Side-chain replacements in a nanobody against a HigA antidote protein

The target was a bacterial addiction module antidote protein of the HigA family.

Target sequence: MVDRYPSGKIHRPPTHPGAILREDTLPELGLSVTAFARGIHASRQSVHKILAEKKGITPEMALKIGKFLGNGPTLWLKMQQAYDLYRAERAIADELETIDACRGQ

Starting nanobody, numbered sequentially along the chain: QVQLVESGGGLVQAGDSLRLSCAASGRYTSIYARGWFRQALGKEREFVAVISWDGDITYYTDSVKGRFTISRDNAKNTVYLQMNSLKPEDTAVYYCARPQGLSSYRSLLRGEYAYWGQGTQVTVSS

Structure prediction before any mutation:
């Protein structure tokens, strides 16, 4: 099965930013979920959903996370955007095939 | 486990160019900044260049500005240092380094660099 767009390559799904936080960032910093949630002024429930990859990182959340971790919001938003685009593309693949490019007229 | 490997060093003449490579192993290496440092014989290690995780922000020490360019290819987990117009005073062992933690654009120079490669020798003859 070749890709559905003139992109040229099939690749694996992008990593959800919650997986980075869960598997890399929080362990490296020695941060519990409770400490992280407190640091970014979010509920533990909201953080658990992000870490479980059931909730995305909004721009507001990216700002809070980026400030707390010192790496800014852009890393988190770029990862979230890639994840969301990949899923959306698969979810609406049939509809996309019915949309014609307007250039070339 | 993070491992950094430099390559591309060698003996060249003044005015020549070299490109150094720093390949990183380990998961999630693309979200960290990377820096180049150098140590000439008998001197303290000095900062050369650093690049942010996304490549958008770079800093250079004054003596290399306009001659050296740092870049990265996150698909290959590799950071490069293109060194043009090399001078004898550029002779040093060049080290690639990664900070302990994630860096903001503002803190790229202030990060504690915890992971270091073995270094690659660059020798520039007059």
């Amino acid at each position: 099965m070749v890709d559905r767009y003139p992109s040229g390559k099939i690749h694996r799904p992008p990593t959800h930013p919650g997986a980075i936080l869960r598997e890399d960032t929080l362990p490296e910093l020695g941060l519990s979920v409770t400490a992280f949630a407190r640091g970014i002024h979010a509920s533990r429930q909201s953080v658990h959903k992000i870490l479980a990859e059931k909730k995305g990182i909004t721009p507001e959340m990216a700002l809070k996370i980026g400030k707390f971790l010192g790496n800014g919001p852009t890393l988190w938003l770029k990862m979230q955007q890639a994840y969301d685009l990949y899923r959306a593309e698969r979810a609406i693949a049939d509809e996309l095939e019915t949309i014609d490019a307007c250039r070339g007229q | 486990q993070v491992q950094l490997v430099e390559s591309g060093g060698g003996l060249v003449q003044a005015g020549d160019s070299l490109r150094l490579s720093c390949a990183a192993s380990g998961r999630y290496t693309s979200i960290y900044a990377r820096g180049w440092f150098r140590q000439a014989l008998g001197k303290e290690r000095e900062f050369v260049a650093v690049i942010s995780w996304d490549g958008d922000i770079t800093y250079y020490t004054d003596s290399v500005k306009g001659r050296f360019t740092i870049s990265r290819d996150n698909a290959k987990n590799t950071v490069y240092l293109q060194m043009n117009s090399l001078k004898p005073e550029d002779t040093a062992v060049y080290y690639c380094a990664r900070p302990q933690g994630l860096s903001s654009y503002r803190s790229l120079l202030r990060g504690e660099y915890a992971y270091w490669g073995q270094g690659t020798q660059v020798t520039v003859s007059s």

Nothing was measured in a laboratory; every structure and outcome was a computed prediction.

The first variant carried S104D and E112D in the binder's CDR3, and its predicted binding paralleled that of the starting design, which remained the baseline. S104 had rested against target N71, while E112 had no steady partner. The variant could not be placed confidently, leaving the role of either aspartate unknown.

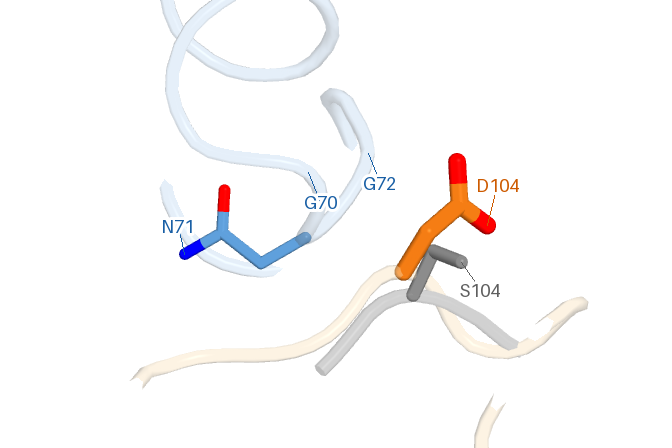
S104D laid onto the earlier pose near target G70, N71 and G72, with the old side chain gray, the new one orange and target residues blue. Dashes in these pictures mark polar contacts in a single prediction; a bond that most other predictions lack is treated as absent in the text.

With Y32R in CDR1 and S104H in CDR3, the binder was predicted to perform on par with the baseline. Y32 had hydrogen-bonded to target D24. Arginine might also suit that acid, but no reliable pose confirmed this, and neither replacement was kept.

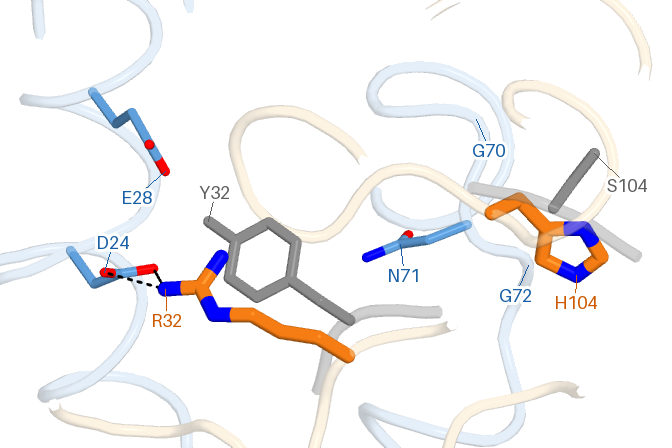
Y32R and S104H with target D24, E28, G70, N71 and G72.

Y28D in CDR1 and S107G in CDR3 were expected to leave the binder less able to bind. S107 had no steady contact, but Y28 had lain against target T15, I20 and E23, hydrogen-bonding to E23. Although the new pose was uncertain, a short acid would probably cover less surface and repel the glutamate.

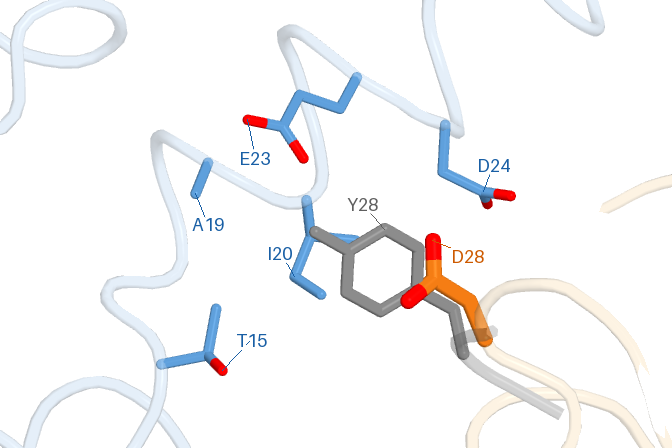
Y28D laid onto the earlier pose near target T15, I20 and E23.

The variant with S103R and Y115F, both in CDR3, far outperformed the baseline in predicted binding and took its place. Y115 had only grazed target E28, whereas F115, lacking the hydroxyl, packed against it. Binder position 103 exchanged a marginal contact with target N71 for equally light ones with L29 and L69. The pose shifted: binder R98 gained a salt bridge to target E28, the binder's G101 backbone hydrogen-bonded to target T25 and E28, and binder D54 lost its salt bridge to target K78. This closer engagement of CDR3 plausibly explained the gain, though neither replacement was tested alone.

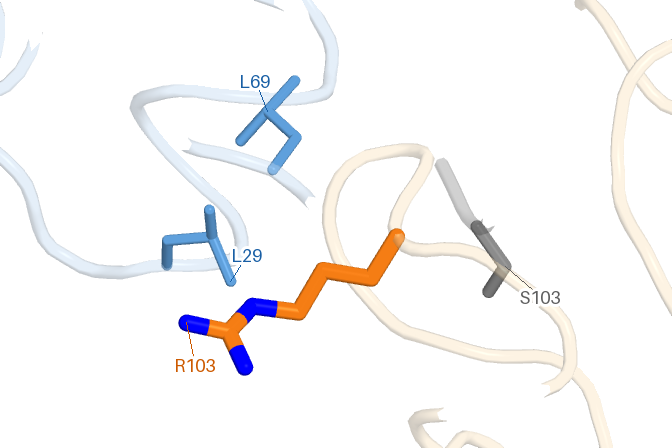
S103R near target L29 and L69, with the old binder laid onto the new pose.

The CDR3 pair R98Q and G101D performed far worse than this new baseline in the prediction, and no dependable pose emerged. Glutamine could not preserve the salt bridge to target E28, and aspartate may have brought a like charge too near that acid.

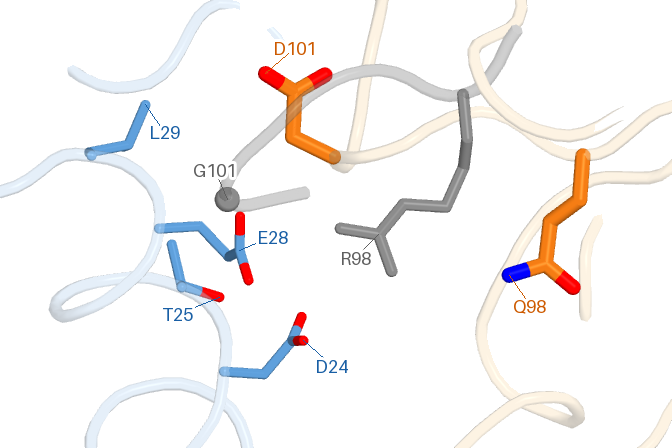
R98Q and G101D with target D24, T25, E28 and L29.

Combining G101D with F115L was predicted to leave the binder far less able to bind. D101 packed against target L29 in place of glycine's backbone hydrogen bonds, and L115 lost hold of target E28. Also lost were the R98 salt bridge, L102 packing against target I20, and the S104 hydrogen bond to the backbone of target G70. Binder D54 and D56 gained salt bridges to target K78, apparently too little to offset the loosened CDR3.

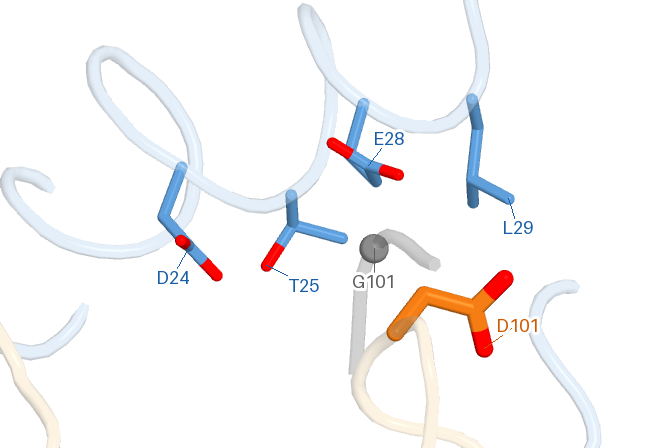
G101D with target D24, T25, E28 and L29.

In modelled binding, the Y28Q and G101N variant underperformed the baseline by a wide margin. Its position on the target was unresolved. Both new side chains were neutral, so losing the CDR1 ring or crowding the CDR3 backbone seemed likelier causes than charge repulsion.

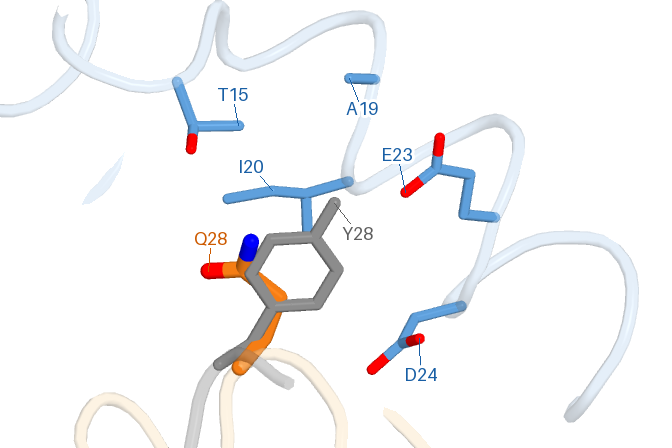
Y28Q laid onto the earlier pose near target T15, I20, E23 and D24.

Against the target, G101Q with R103Q was computed to perform far worse than the baseline. In a shifted pose, Q101 only brushed target E28 and L29, and Q103 target N71 and L75. The R98 salt bridge disappeared, as did the packing of binder I31 and L102 against target L75 and I20, respectively. Binder D54 and D56 paired with target K78, and Q100 gained a hydrogen bond to target E28, without making up the loss. A side chain at 101 may have held the loop away from the target helix.

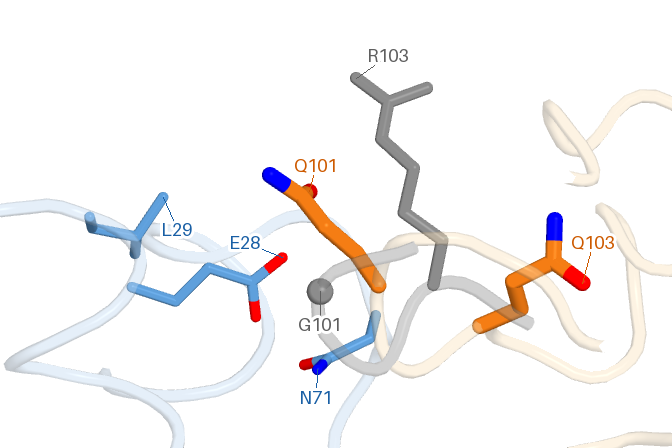
G101Q and R103Q near target E28, L29 and N71, with the old binder laid onto the new pose.

R27Y in CDR1, together with G101Y, was expected to make the binder much less able to bind. No trustworthy pose was obtained. Tyrosine lacked the charge for R27's salt bridge to target E23, and a ring at 101 probably fitted poorly where glycine had approached so closely.

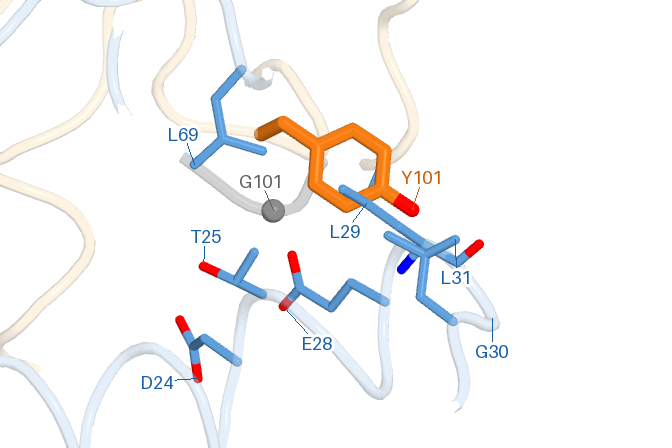
G101Y laid onto the earlier pose near target T25, E28, L29 and L69.

The predicted binding of the CDR3 variant G111S and F115Y fell far below the baseline. Binder position 111 had no steady contact before or after, while the restored tyrosine no longer packed against target E28. The R98 salt bridge, the G101 bond to target T25 and I31 packing against target L75 were lost; D54 and D56 bridged to target K78, and R103 bonded to the backbone of target L69. This suggested that F115 supported the arrangement around E28, although S111 might also have altered the loop.

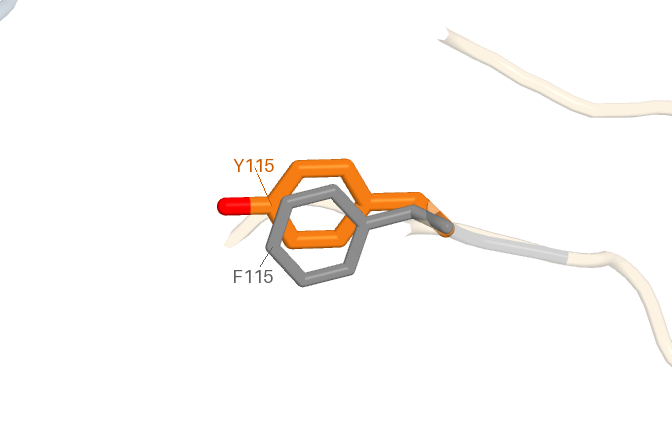
F115Y with the old binder laid onto the new pose and no target residue close enough to draw.

With W53Y in CDR2 and Q100V in CDR3, the binder was predicted to perform better, and this variant became the baseline. Y53 lay against target L75 as tryptophan had, so a smaller ring seemed sufficient. V100 gave up glutamine's hydrogen bond to the backbone of target E28 and merely skimmed E28 and L29, while binder L102 lost its packing against target I20. These contacts did not explain the improvement.

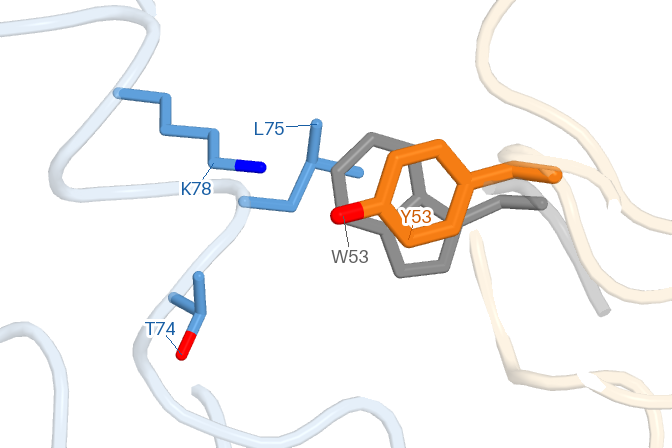
W53Y with target T74, L75 and K78.

Y28R and V100M were predicted to leave the binder far less able to bind. R28 formed salt bridges to target E23 and D24 but no longer packed against T15 or D24, and binder R27 lost its packing against E23. M100 settled against target E28. The contacts gave no clear cause, though exposed ion pairs may have been a poor exchange for a well-seated ring.

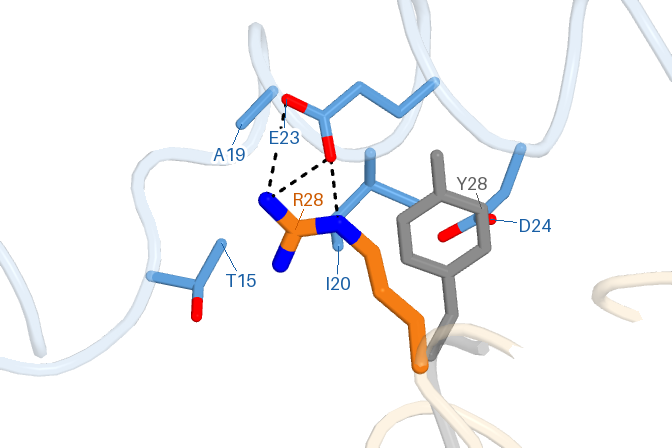
Y28R near target T15, I20, E23 and D24, with the old binder laid onto the new pose.

The CDR3 variant V100Y and L102I greatly underperformed the baseline in computed binding. Y100 made as little contact as valine had. I102 retained leucine's packing against target L75 and W76 and its backbone hydrogen bond to N71. It also reached target T25, which lost its bond to binder G101. Isoleucine's branching close to the backbone may have disturbed that bond, but the tyrosine could not be ruled out.

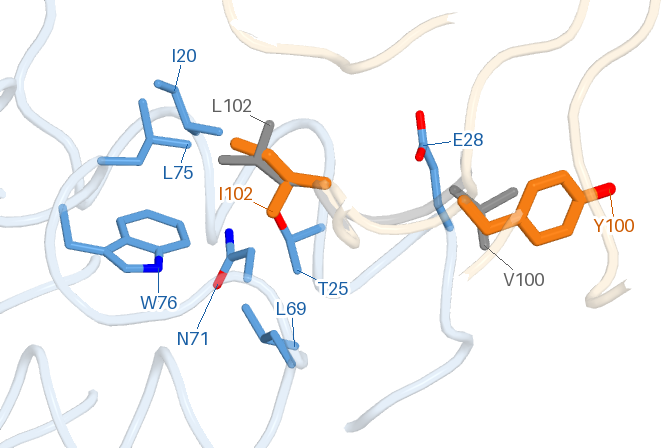
V100Y and L102I with target T25, E28, N71, L75 and W76.

Y28N with S104L performed far worse than the baseline in the prediction and could not be positioned reliably. Asparagine was probably too small to cover the tyrosine's patch, and leucine lacked a hydroxyl to bond with the backbone of target G70.

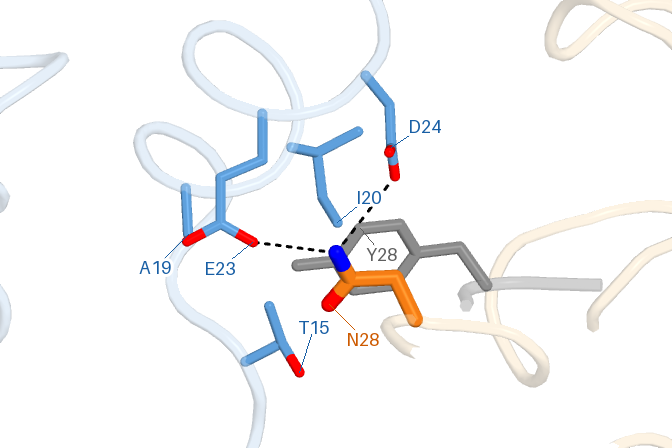
Y28N with target T15, I20, E23 and D24.

R98S and G101Q were expected to weaken binding greatly. The pose was again uncertain, but both original residues had engaged target E28, so loss of that anchorage was a reasonable inference.

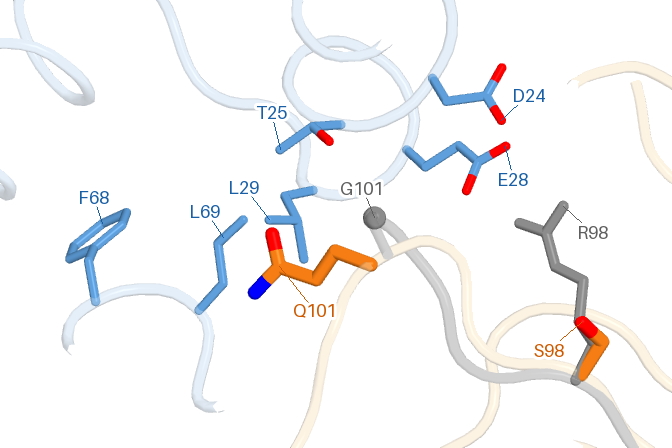
R98S and G101Q laid onto the earlier pose near target D24, T25, E28 and L29.

The modelled binding of the L102E and S104Y variant lagged far behind the baseline. With no convincing pose, the explanation stayed tentative: glutamate would suit the nonpolar target L75 and W76 poorly, and tyrosine might crowd the target loop at G70 and N71.

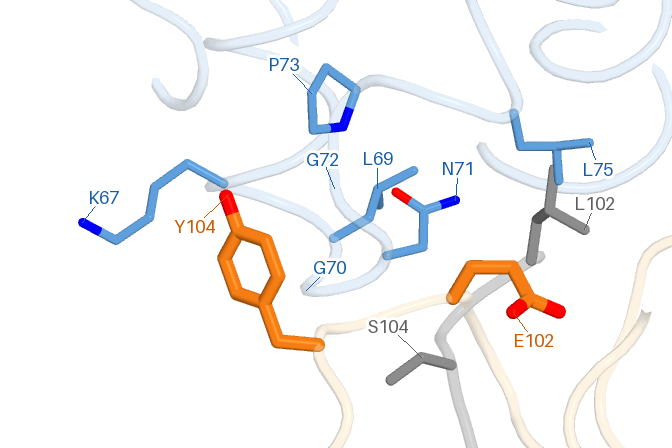
L102E and S104Y laid onto the earlier pose near target L69, G70, N71 and L75.

Against the target, Y28S with L102S was predicted to perform far worse than the baseline. S28 offered only a hydrogen bond to target T15. S102 retained contact with target N71 and W76 and bonded to T25, but lost L75. The pose shifted, and binder G101 lost its own bond to T25. The new polar contacts apparently could not substitute for the packing of larger side chains.

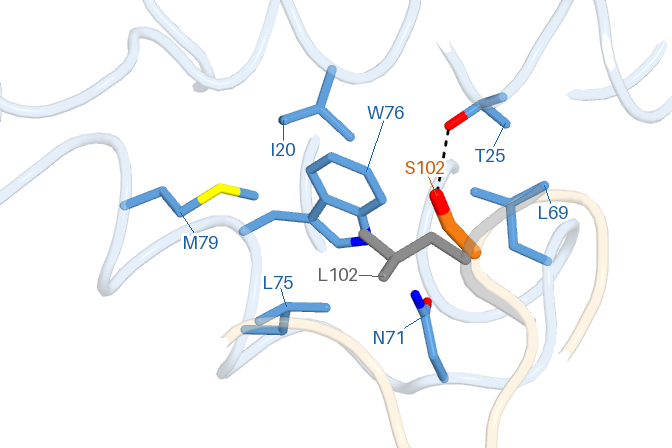
L102S with target T25, N71, L75 and W76.

The best design carried W53Y, Q100V, S103R and Y115F. It was predicted to bind far better than the starting nanobody, with moderate confidence in the modelled interface.

Final sequence: QVQLVESGGGLVQAGDSLRLSCAASGRYTSIYARGWFRQALGKEREFVAVISYDGDITYYTDSVKGRFTISRDNAKNTVYLQMNSLKPEDTAVYYCARPVGLRSYRSLLRGEYAFWGQGTQVTVSS

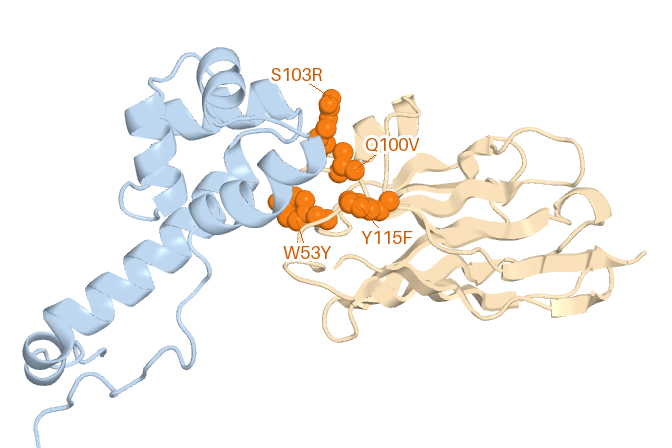
The final complex, with the target pale blue, the binder pale orange and side chains that differ from the start as orange spheres.

The predictions favored a binder whose CDR3 closed around target E28, with a positive R98, a nonpolar ring at F115, and a glycine at 101 whose backbone could reach both T25 and E28. Alongside, they favored leucine at 102 against target L75 and W76, and a small hydroxyl at 104 beside target G70 and N71, although the starting design had tolerated changes there. In CDR1, Y28 covered target T15, I20, E23 and D24, R27 and Y32 met the two acids, and I31 lay against target I20 and L75, the latter shared with the aromatic Y53 of CDR2.

Because replacements came in pairs, these preferences were inferences. The predictions consistently disfavored variants that added a side chain at binder position 101, removed the ring at 28, or replaced R98, L102 or F115. They also disfavored gaining salt bridges to target K78 at the expense of the contacts around target E28.